# Designing a minibinder for a STAS domain

How does a small protein cover a hydrophobic patch that has both positive and negative charges around it? That is the problem posed by this site on a STAS domain-containing protein from Actinomycetota. Its mostly helical surface mixes leucine, valine, isoleucine and alanine with arginine and aspartate. All structures and binding effects described here come from computer prediction, and none from laboratory measurement.

Target sequence: MRSPEAPLPEPVVWALGPGLARADIPGLCDRLEILLDAVDGVVEFDVSAVHRPDAVTVDALARLHLAARRRGRRIQISGASPGLVALLSLIGLADVLPLR

Starting 90-residue binder: SPEDLYRRLKLILKFMSENHEEFSENDEELARVLKEGLEELENSDDKEKTVRRVARRFYRAFEKYYKKNKDESSELYEALLSKAKELAKI

Predicted starting complex, target first:
């Protein structure tokens, strides 16, 4: 069976919870880098459990964004609250937001 | 636009106030500036003048805090400081 003209890898969805500790962030970045080496598509982080943006979560998203950028890749988030969307856009992380 | 700048500044101050333990723990000046800035923004009839005054006050306090408490590779703090500087120049 022949794939469509733009066969895209299945997105990998990674849930982020509100209990993320700052000490966990380097490990998240390491695991993201391994995953990016293993897949070709965009890695998606589901942040729907984050009802109010907290500093650790926003810092984690910033660091994950940069880790992907260093490899010429990008991440995407889903389920972001309007407040989180506004904050991410403000601080220059609009590239992680869904295009629609 | 003055309305857009108001929303951006309010968002930053609210975010940092809600996360005080992580941004300004043990810095009484920054904590006071965050609280008073939000109150001024929420109670002001002249948003453009208030935004400029609050943004300059916030930037000065946050820059001082950042210099005293530098975190290596803190992307969030650098982004917030850069945006605060931008808002203060208006």
């Amino acid at each position: 069976m022949r794939s469509p003209e733009a066969p895209l890898p299945e997105p990998v969805v990674w849930a982020l919870g509100p209990g993320l500790a700052r000490a966990d962030i380097p490990g998240l970045c390491d695991r993201l880098e391994i995953l990016l080496d293993a897949v070709d598509g965009v890695v998606e982080f589901d942040v729907s459990a984050v009802h109010r943006p907290d500093a650790v979560t926003v810092d984690a998203l910033a660091r994950l964004h940069l880790a992907a950028r260093r490899r010429g890749r990008r991440i995407q988030i889903s389920g972001a609250s309007p407040g989180l969307v506004a904050l991410l856009s403000l601080i220059g992380l609009a590239d992680v937001l869904p295009l629609r | 636009s003055p309305e857009d700048l108001y929303r951006r500044l309010k968002l930053i101050l609210k975010f940092m106030s809600e996360n005080h333990e992580e941004f300004s723990e043990n810095d009484e000046e920054l904590a006071r500036v965050l609280k008073e800035g939000l109150e001024e923004l929420e109670n002001s009839d002249d948003k453009e003048k208030t935004v400029r005054r609050v943004a300059r006050r916030f930037y000065r306090a946050f820059e001082k805090y950042y210099k005293k408490n530098k975190d290596e590779s803190s992307e969030l703090y650098e982004a917030l400081l850069s945006k605060a500087k931008e808002l203060a120049k208006i």

The binder meets the target through helix 1, helix 4 and nearby loop residues. Each design makes substitutions in the parent sequence, meaning the best binder so far, which stays the same unless a replacement is stated.

## Leu11Phe + Glu75Arg

What's the likely effect of Leu11Phe + Glu75Arg?

Prediction: Likely a large loss in binding. In the parent, Leu11 in helix 1 rests against target Ala86 and Leu90, and Glu75 in helix 4 against target Leu66. The variant cannot be placed reliably on the target. The bulkier ring, the reversed charge or both could be responsible.

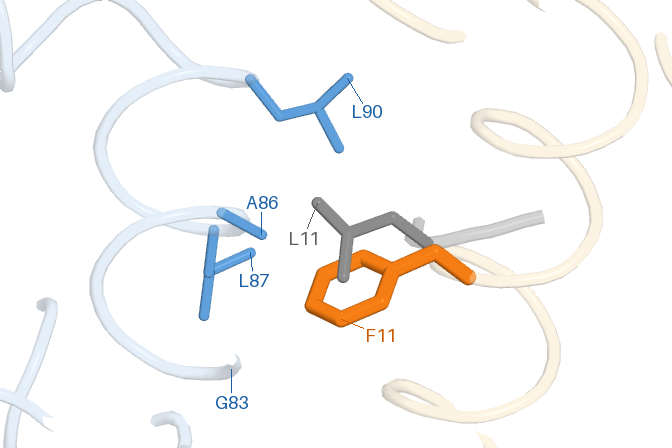
Leu11Phe near target Ala86, Leu87 and Leu90, with the old side chain gray, the new one orange and target residues blue. The close-ups each come from a single predicted structure, whose polar contacts are dashed; the description keeps to bonds found in a majority of the models.

## Glu22Ile

Is Glu22Ile better, worse or the same as the parent sequence for binding?

Prediction: Much worse. Binder Glu22, in a loop, forms a salt bridge with target Arg22 and touches target Ala55. Isoleucine leaves the binding arrangement uncertain, perhaps because a branched hydrocarbon is a poor neighbour for arginine.

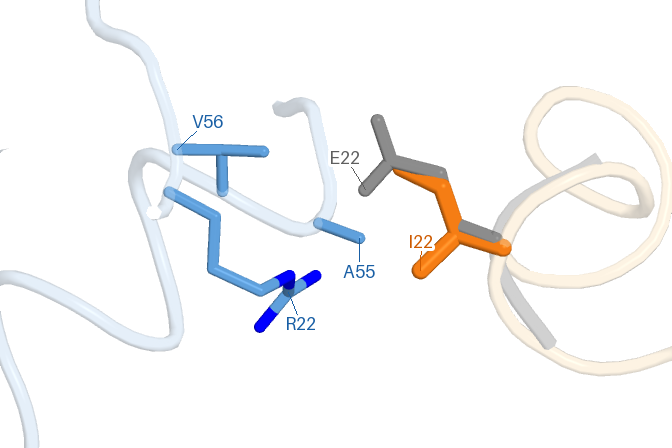
Glu22Ile, laid onto the parent's pose, near target Arg22, Ala55 and Val56.

## Glu22Asp

How does binding fare with Glu22Asp?

Prediction: Essentially unchanged binding, so the parent stays. The shorter aspartate keeps the contact with target Ala55 but loses the salt bridge. That bridge therefore seems dispensable, at least while the side chain remains acidic.

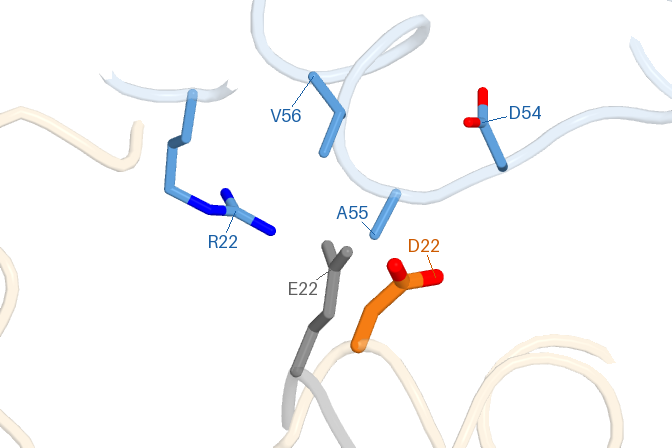
Glu22Asp near target Arg22, Asp54, Ala55 and Val56.

## Asn19Arg + Phe23Leu

What's the likely effect of Asn19Arg + Phe23Leu?

Prediction: Likely a large loss in binding. Binder Asn19 in helix 1 lies against target Asp54 and Ala55 and hydrogen-bonds to the Ala55 backbone. Binder Phe23, in the following loop, also touches Ala55. No dependable complex emerges, and either substitution might disturb the fit around that alanine.

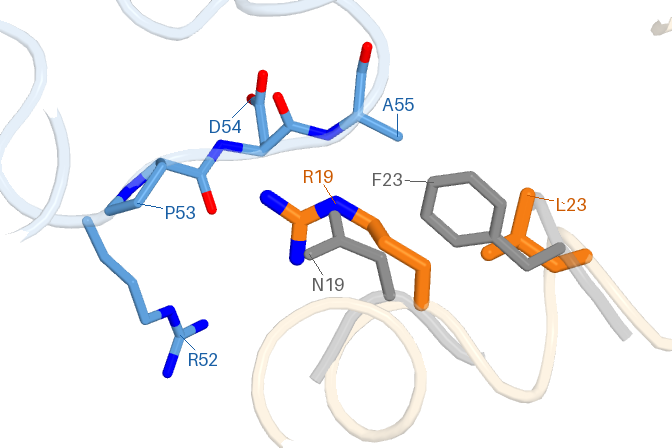
Asn19Arg + Phe23Leu, laid onto the parent's pose, near target Arg52, Pro53, Asp54 and Ala55.

## Arg8Ile + Glu22Val

Is Arg8Ile + Glu22Val better, worse or the same as the parent?

Prediction: Much worse. The parent's Arg8, in helix 1, leans on target Leu90, while its Glu22 pairs with target Arg22. The variant finds no convincing position. Valine at 22 echoes the earlier isoleucine, although Arg8Ile may also contribute.

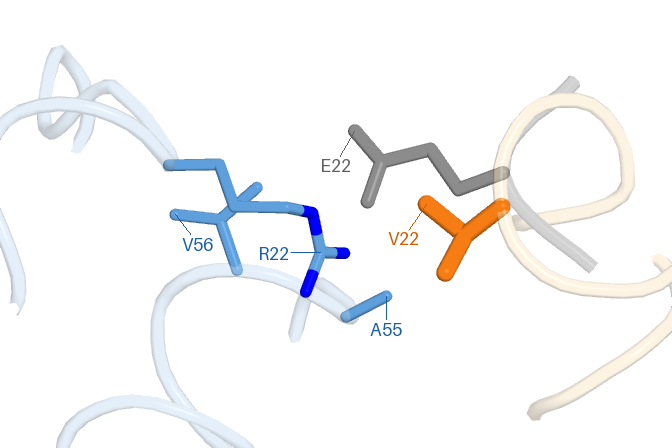
Glu22Val, laid onto the parent's pose, near target Arg22, Ala55 and Val56.

## Asn19Leu

How does binding fare with Asn19Leu?

Prediction: Severely impaired binding. Leucine is close to asparagine in size but cannot supply its hydrogen bond to the target Ala55 backbone, and the complex becomes uncertain. A small polar group may suit this spot beside target Asp54.

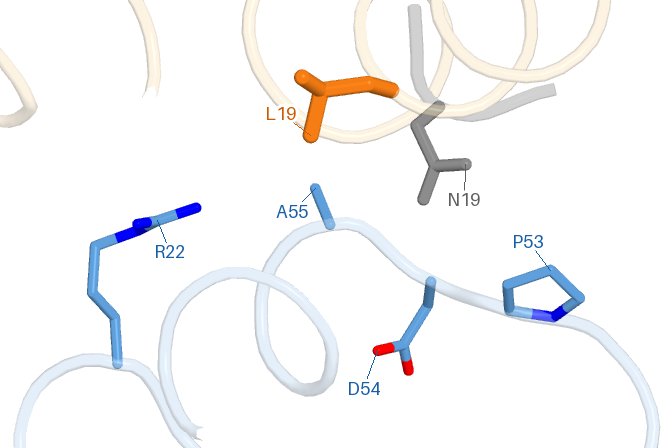
Asn19Leu, laid onto the parent's pose, near target Arg22, Pro53, Asp54 and Ala55.

## Leu11Ala

What's the likely effect of Leu11Ala?

Prediction: Likely a large loss in binding. The binder no longer has a reliable placement. Alanine is probably too short to cover target Ala86 and Leu90 as leucine does.

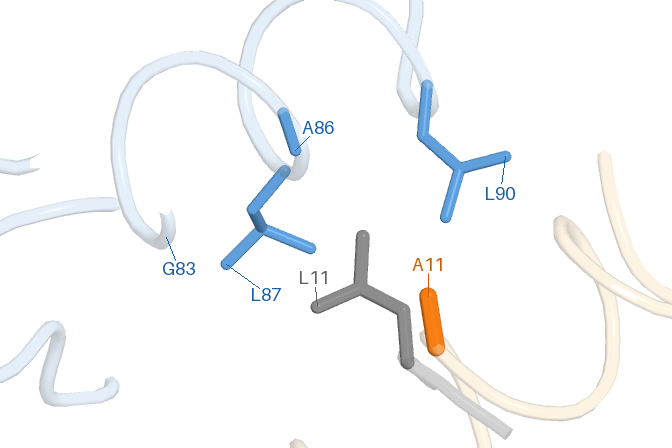
Leu11Ala near target Gly83, Ala86, Leu87 and Leu90.

## Ile12Arg + Leu80Ile

Is Ile12Arg + Leu80Ile better, worse or the same as the parent?

Prediction: Much worse. Binder Ile12 in helix 1 sits against target Leu90, and Leu80 in helix 4 only grazes target Ile91. The variant's position is unresolved. A charge beside Leu90 is a plausible cause, but this pair cannot establish it.

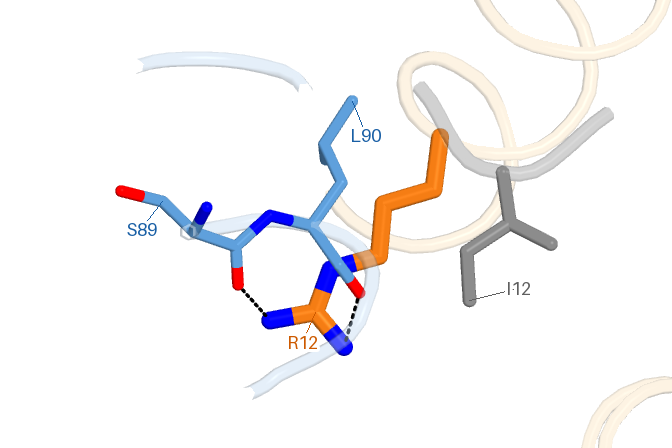
Ile12Arg near target Ser89 and Leu90.

## Asp71Leu + Lys83Glu

How does binding fare with Asp71Leu + Lys83Glu?

Prediction: Greatly improved binding, making this the new parent sequence. Binder loop position 71 has no lasting target contact before or after, and position 83 in helix 4 touches target Leu90 as either lysine or glutamate.

The contacts change elsewhere. Binder Leu76 gains target Leu87 and Ile91, and Tyr77 gains Ala55. Binder Phe15 loses target Pro53 and Val58, and Asn19 gives up its hydrogen bond, which is evidently not essential. Helix 4 may sit more snugly in the hydrophobic patch, but neither substitution can be credited alone.

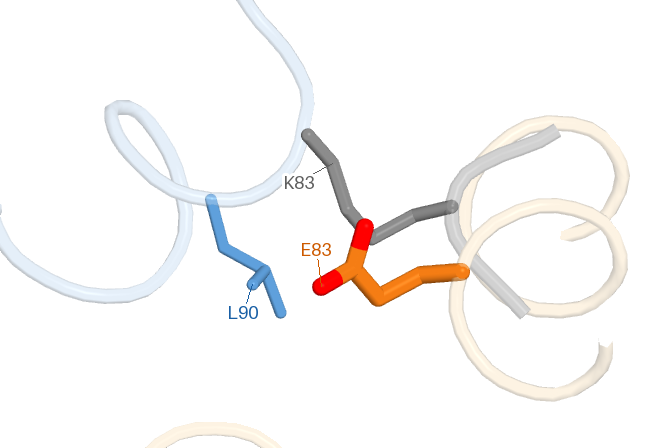
Lys83Glu beside target Leu90.

## Glu83Trp

What's the likely effect of Glu83Trp?

Prediction: Likely a large loss in binding. Tryptophan still touches target Leu90, but binder Leu11 loses that residue and Leu76 loses target Ile91. New contacts from binder Phe15 to target Pro53 and from Phe23 to Ala55 do not compensate. Added bulk or lost negative charge may shift the helices.

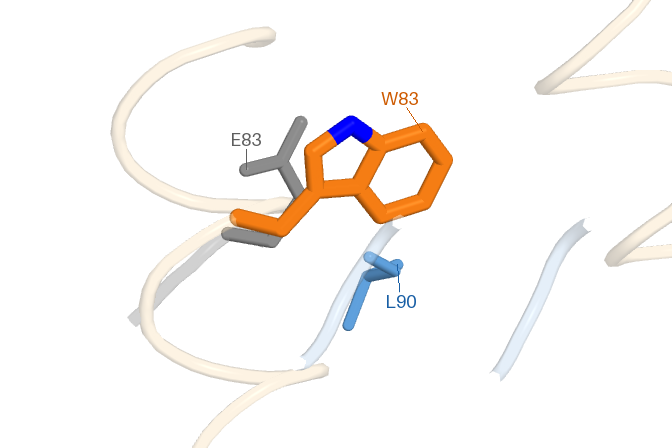
Glu83Trp beside target Leu90.

## Glu72Leu + Glu83Arg

Is Glu72Leu + Glu83Arg better, worse or the same as the parent?

Prediction: Worse. Binder loop position 72 makes no consistent target contact with either side chain. Arg83 keeps target Leu90 and adds a hydrogen bond to its backbone, and Asn19 regains its bond to Ala55. However, binder Leu76 loses target Leu87 and Ile91, and Ser73 loses a backbone hydrogen bond with target Arg63. These losses appear to outweigh the gains.

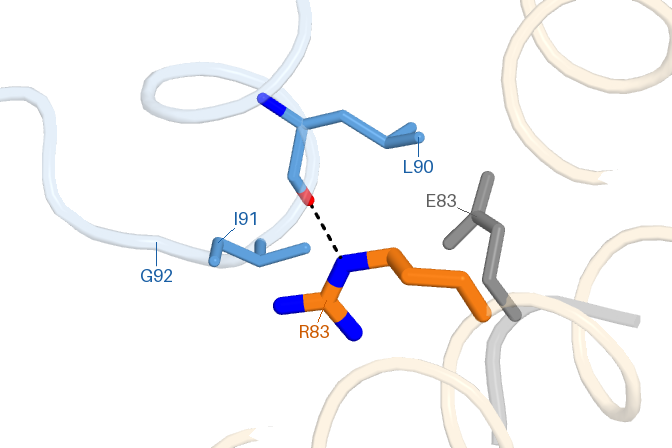
Glu83Arg near target Leu90, Ile91 and Gly92.

## Leu11Arg + Glu18Lys

How does binding fare with Leu11Arg + Glu18Lys?

Prediction: Severely impaired binding. In helix 1, Arg11 keeps target Ala86 but loses Leu90, as do binder Arg8 and Ile12. Lys18 lies against target Arg52, which glutamate only brushed. Charge on the hydrophobic patch and repulsion from Arg52 are both possible causes.

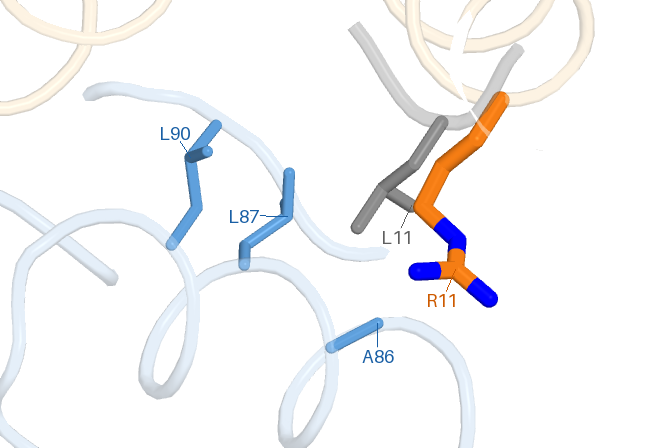
Leu11Arg near target Ala86, Leu87 and Leu90.

## Arg8Gly + Phe15Tyr

What's the likely effect of Arg8Gly + Phe15Tyr?

Prediction: Likely a large loss in binding. The parent's Arg8 touches target Leu90, and its Phe15 spans target Asp54, Ala55 and Leu87. No trustworthy arrangement is found for the variant. Glycine may loosen helix 1, or tyrosine's hydroxyl may be awkward to bury.

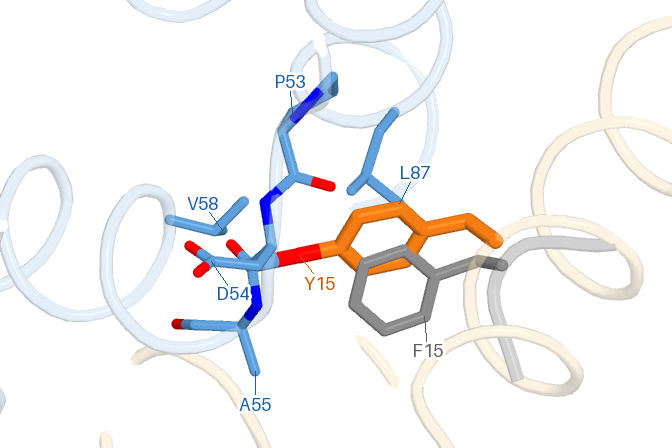
Phe15Tyr near target Pro53, Asp54, Ala55, Val58 and Leu87.

## Ile12Leu

Is Ile12Leu better, worse or the same as the parent?

Prediction: Much worse. Leucine only skims target Leu90, where isoleucine sat firmly. Farther away, binder Ser73 loses its hydrogen bond with target Arg63, and Ser74 and Glu75 lose theirs with target Asp59, although Phe15 and Asn19 gain contacts. Moving a side-chain branch may be enough to reposition the binder.

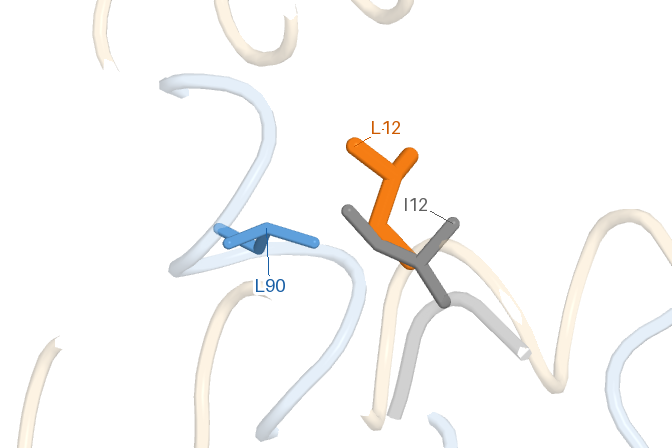
Ile12Leu beside target Leu90.

## Tyr77Lys

How does binding fare with Tyr77Lys?

Prediction: Impaired binding. Binder Tyr77 in helix 4 covers target Ala55, whereas lysine makes no persistent contact. Binder Asn19 and Glu22 pick up Ala55, but Ser73 and Ser74 lose their hydrogen bonds and Glu75 leaves target Ala62. The ring may help hold the start of helix 4 in place.

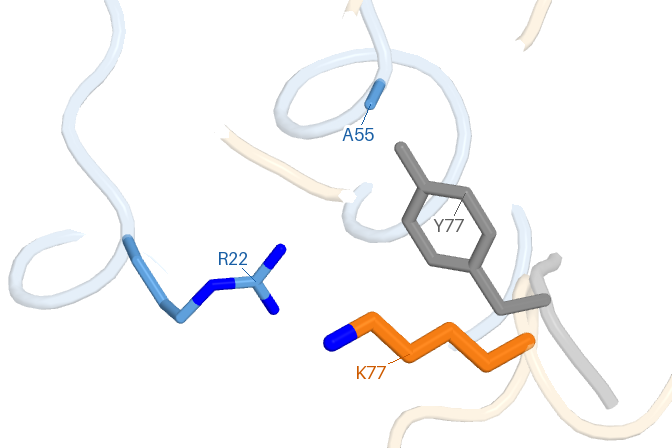
Tyr77Lys near target Arg22 and Ala55.

## Glu83Arg

What's the likely effect of Glu83Arg alone?

Prediction: Likely a loss in binding. Arginine again hydrogen-bonds to the target Leu90 backbone, and binder Asn19 bonds to the backbones of target Pro53 and Ala55, yet Leu76 loses target Leu87. This substitution is thus enough for a setback without Glu72Leu, and extra hydrogen bonds need not signal a better fit.

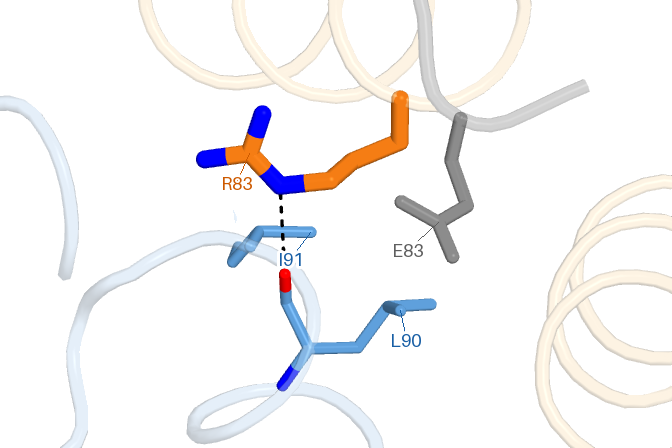
Glu83Arg near target Leu90 and Ile91.

## Leu80Ile

Is Leu80Ile alone better, worse or the same as the parent?

Prediction: Better, and it becomes the parent sequence. Binder Leu80 lightly touches target Leu87, Leu90 and Ile91, while isoleucine grazes only Leu90. Binder Arg8, Leu11 and Ile12 also lose Leu90, so the contacts do not explain the gain. The result casts suspicion on Ile12Arg in the earlier pair, though that design had a different parent.

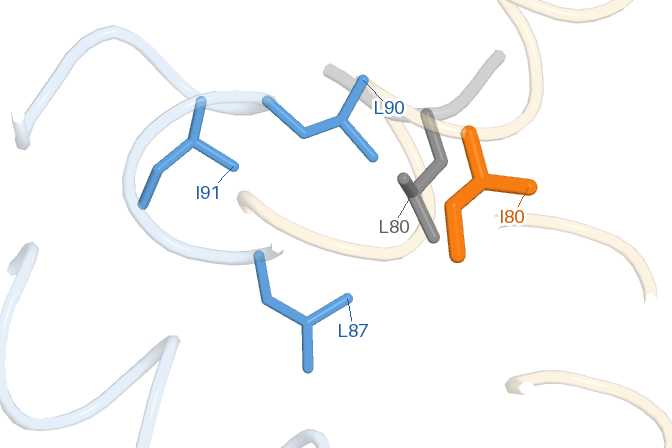
Leu80Ile near target Leu87, Leu90 and Ile91.

## Glu75Leu + Glu83Arg

How does binding fare with Glu75Leu + Glu83Arg?

Prediction: Impaired binding. Binder Leu75 keeps the backbone hydrogen bond to target Asp59 and the contact with Ala62, and adds Arg63. Arg83 bonds to the target Leu90 backbone, and helix 1 regains Leu90. The loss matches the other Arg83 designs, leaving the effect of Leu75 unclear.

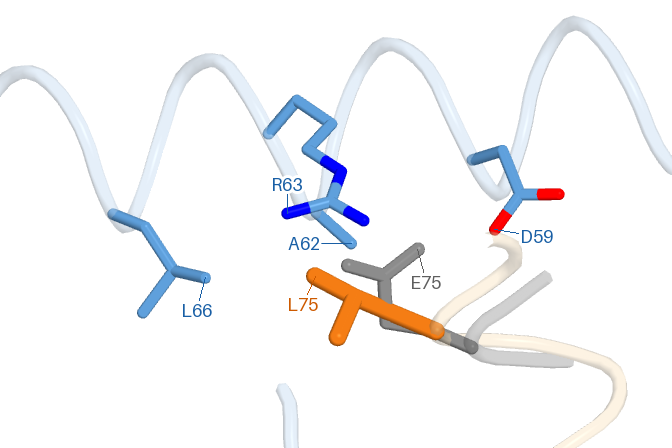
Glu75Leu near target Asp59, Ala62, Arg63 and Leu66.

## Glu75Asn + Ala79Asn

What's the likely effect of Glu75Asn + Ala79Asn?

Prediction: Likely a large loss in binding. Binder Asn75 preserves the contacts with target Asp59 and Ala62, and helix 1 regains Leu90. Asn79, in helix 4, presses on target Ile91, which alanine hardly reached. A polar amide may suit that spot poorly, or the asparagines may weaken the helix.

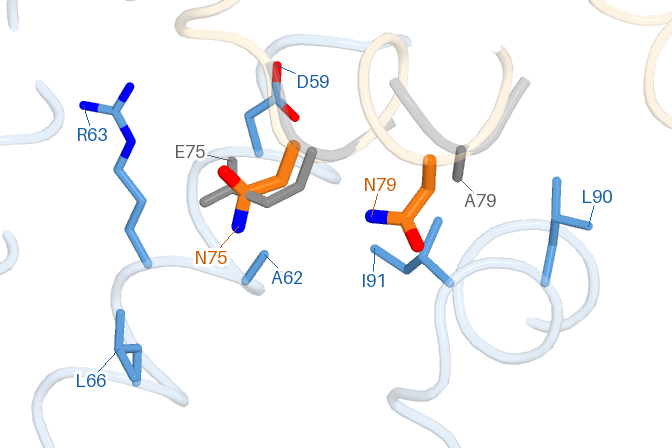
Glu75Asn + Ala79Asn near target Asp59, Ala62, Arg63, Leu66, Leu90 and Ile91.

## What this target wants from a binder

The best design carries Asp71Leu + Leu80Ile + Lys83Glu. It has a confidently modelled interface and is predicted to bind far better than the starting binder.

Final sequence: SPEDLYRRLKLILKFMSENHEEFSENDEELARVLKEGLEELENSDDKEKTVRRVARRFYRAFEKYYKKNKLESSELYEAILSEAKELAKI

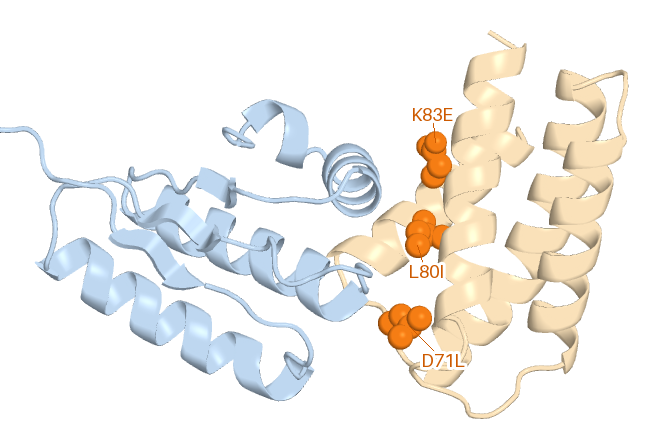
The final complex, with the target pale blue, the binder pale orange and side chains that differ from the start as orange spheres.

The predictions favor a hydrophobic centre: binder Leu11 on target Ala86, Phe15 across Asp54, Ala55 and Leu87, Leu76 on Ala55, Val58 and Leu87, and Tyr77 on Ala55. Beside it, binder Ser74 and the backbones of Glu75 and Leu76 hydrogen-bond to target Asp59, and Ser73 makes a backbone bond with target Arg63.

Within the binder, they favor an acid at 22 facing target Arg22, asparagine over leucine at 19, isoleucine over leucine at 12 and 80, and glutamate at 83. They disfavor alanine at 11, branched hydrocarbons at 22, lysine at 77, and arginine or tryptophan at 83. Evidence for keeping Phe15, Glu75 and a small Ala79 comes only from paired substitutions and is less certain.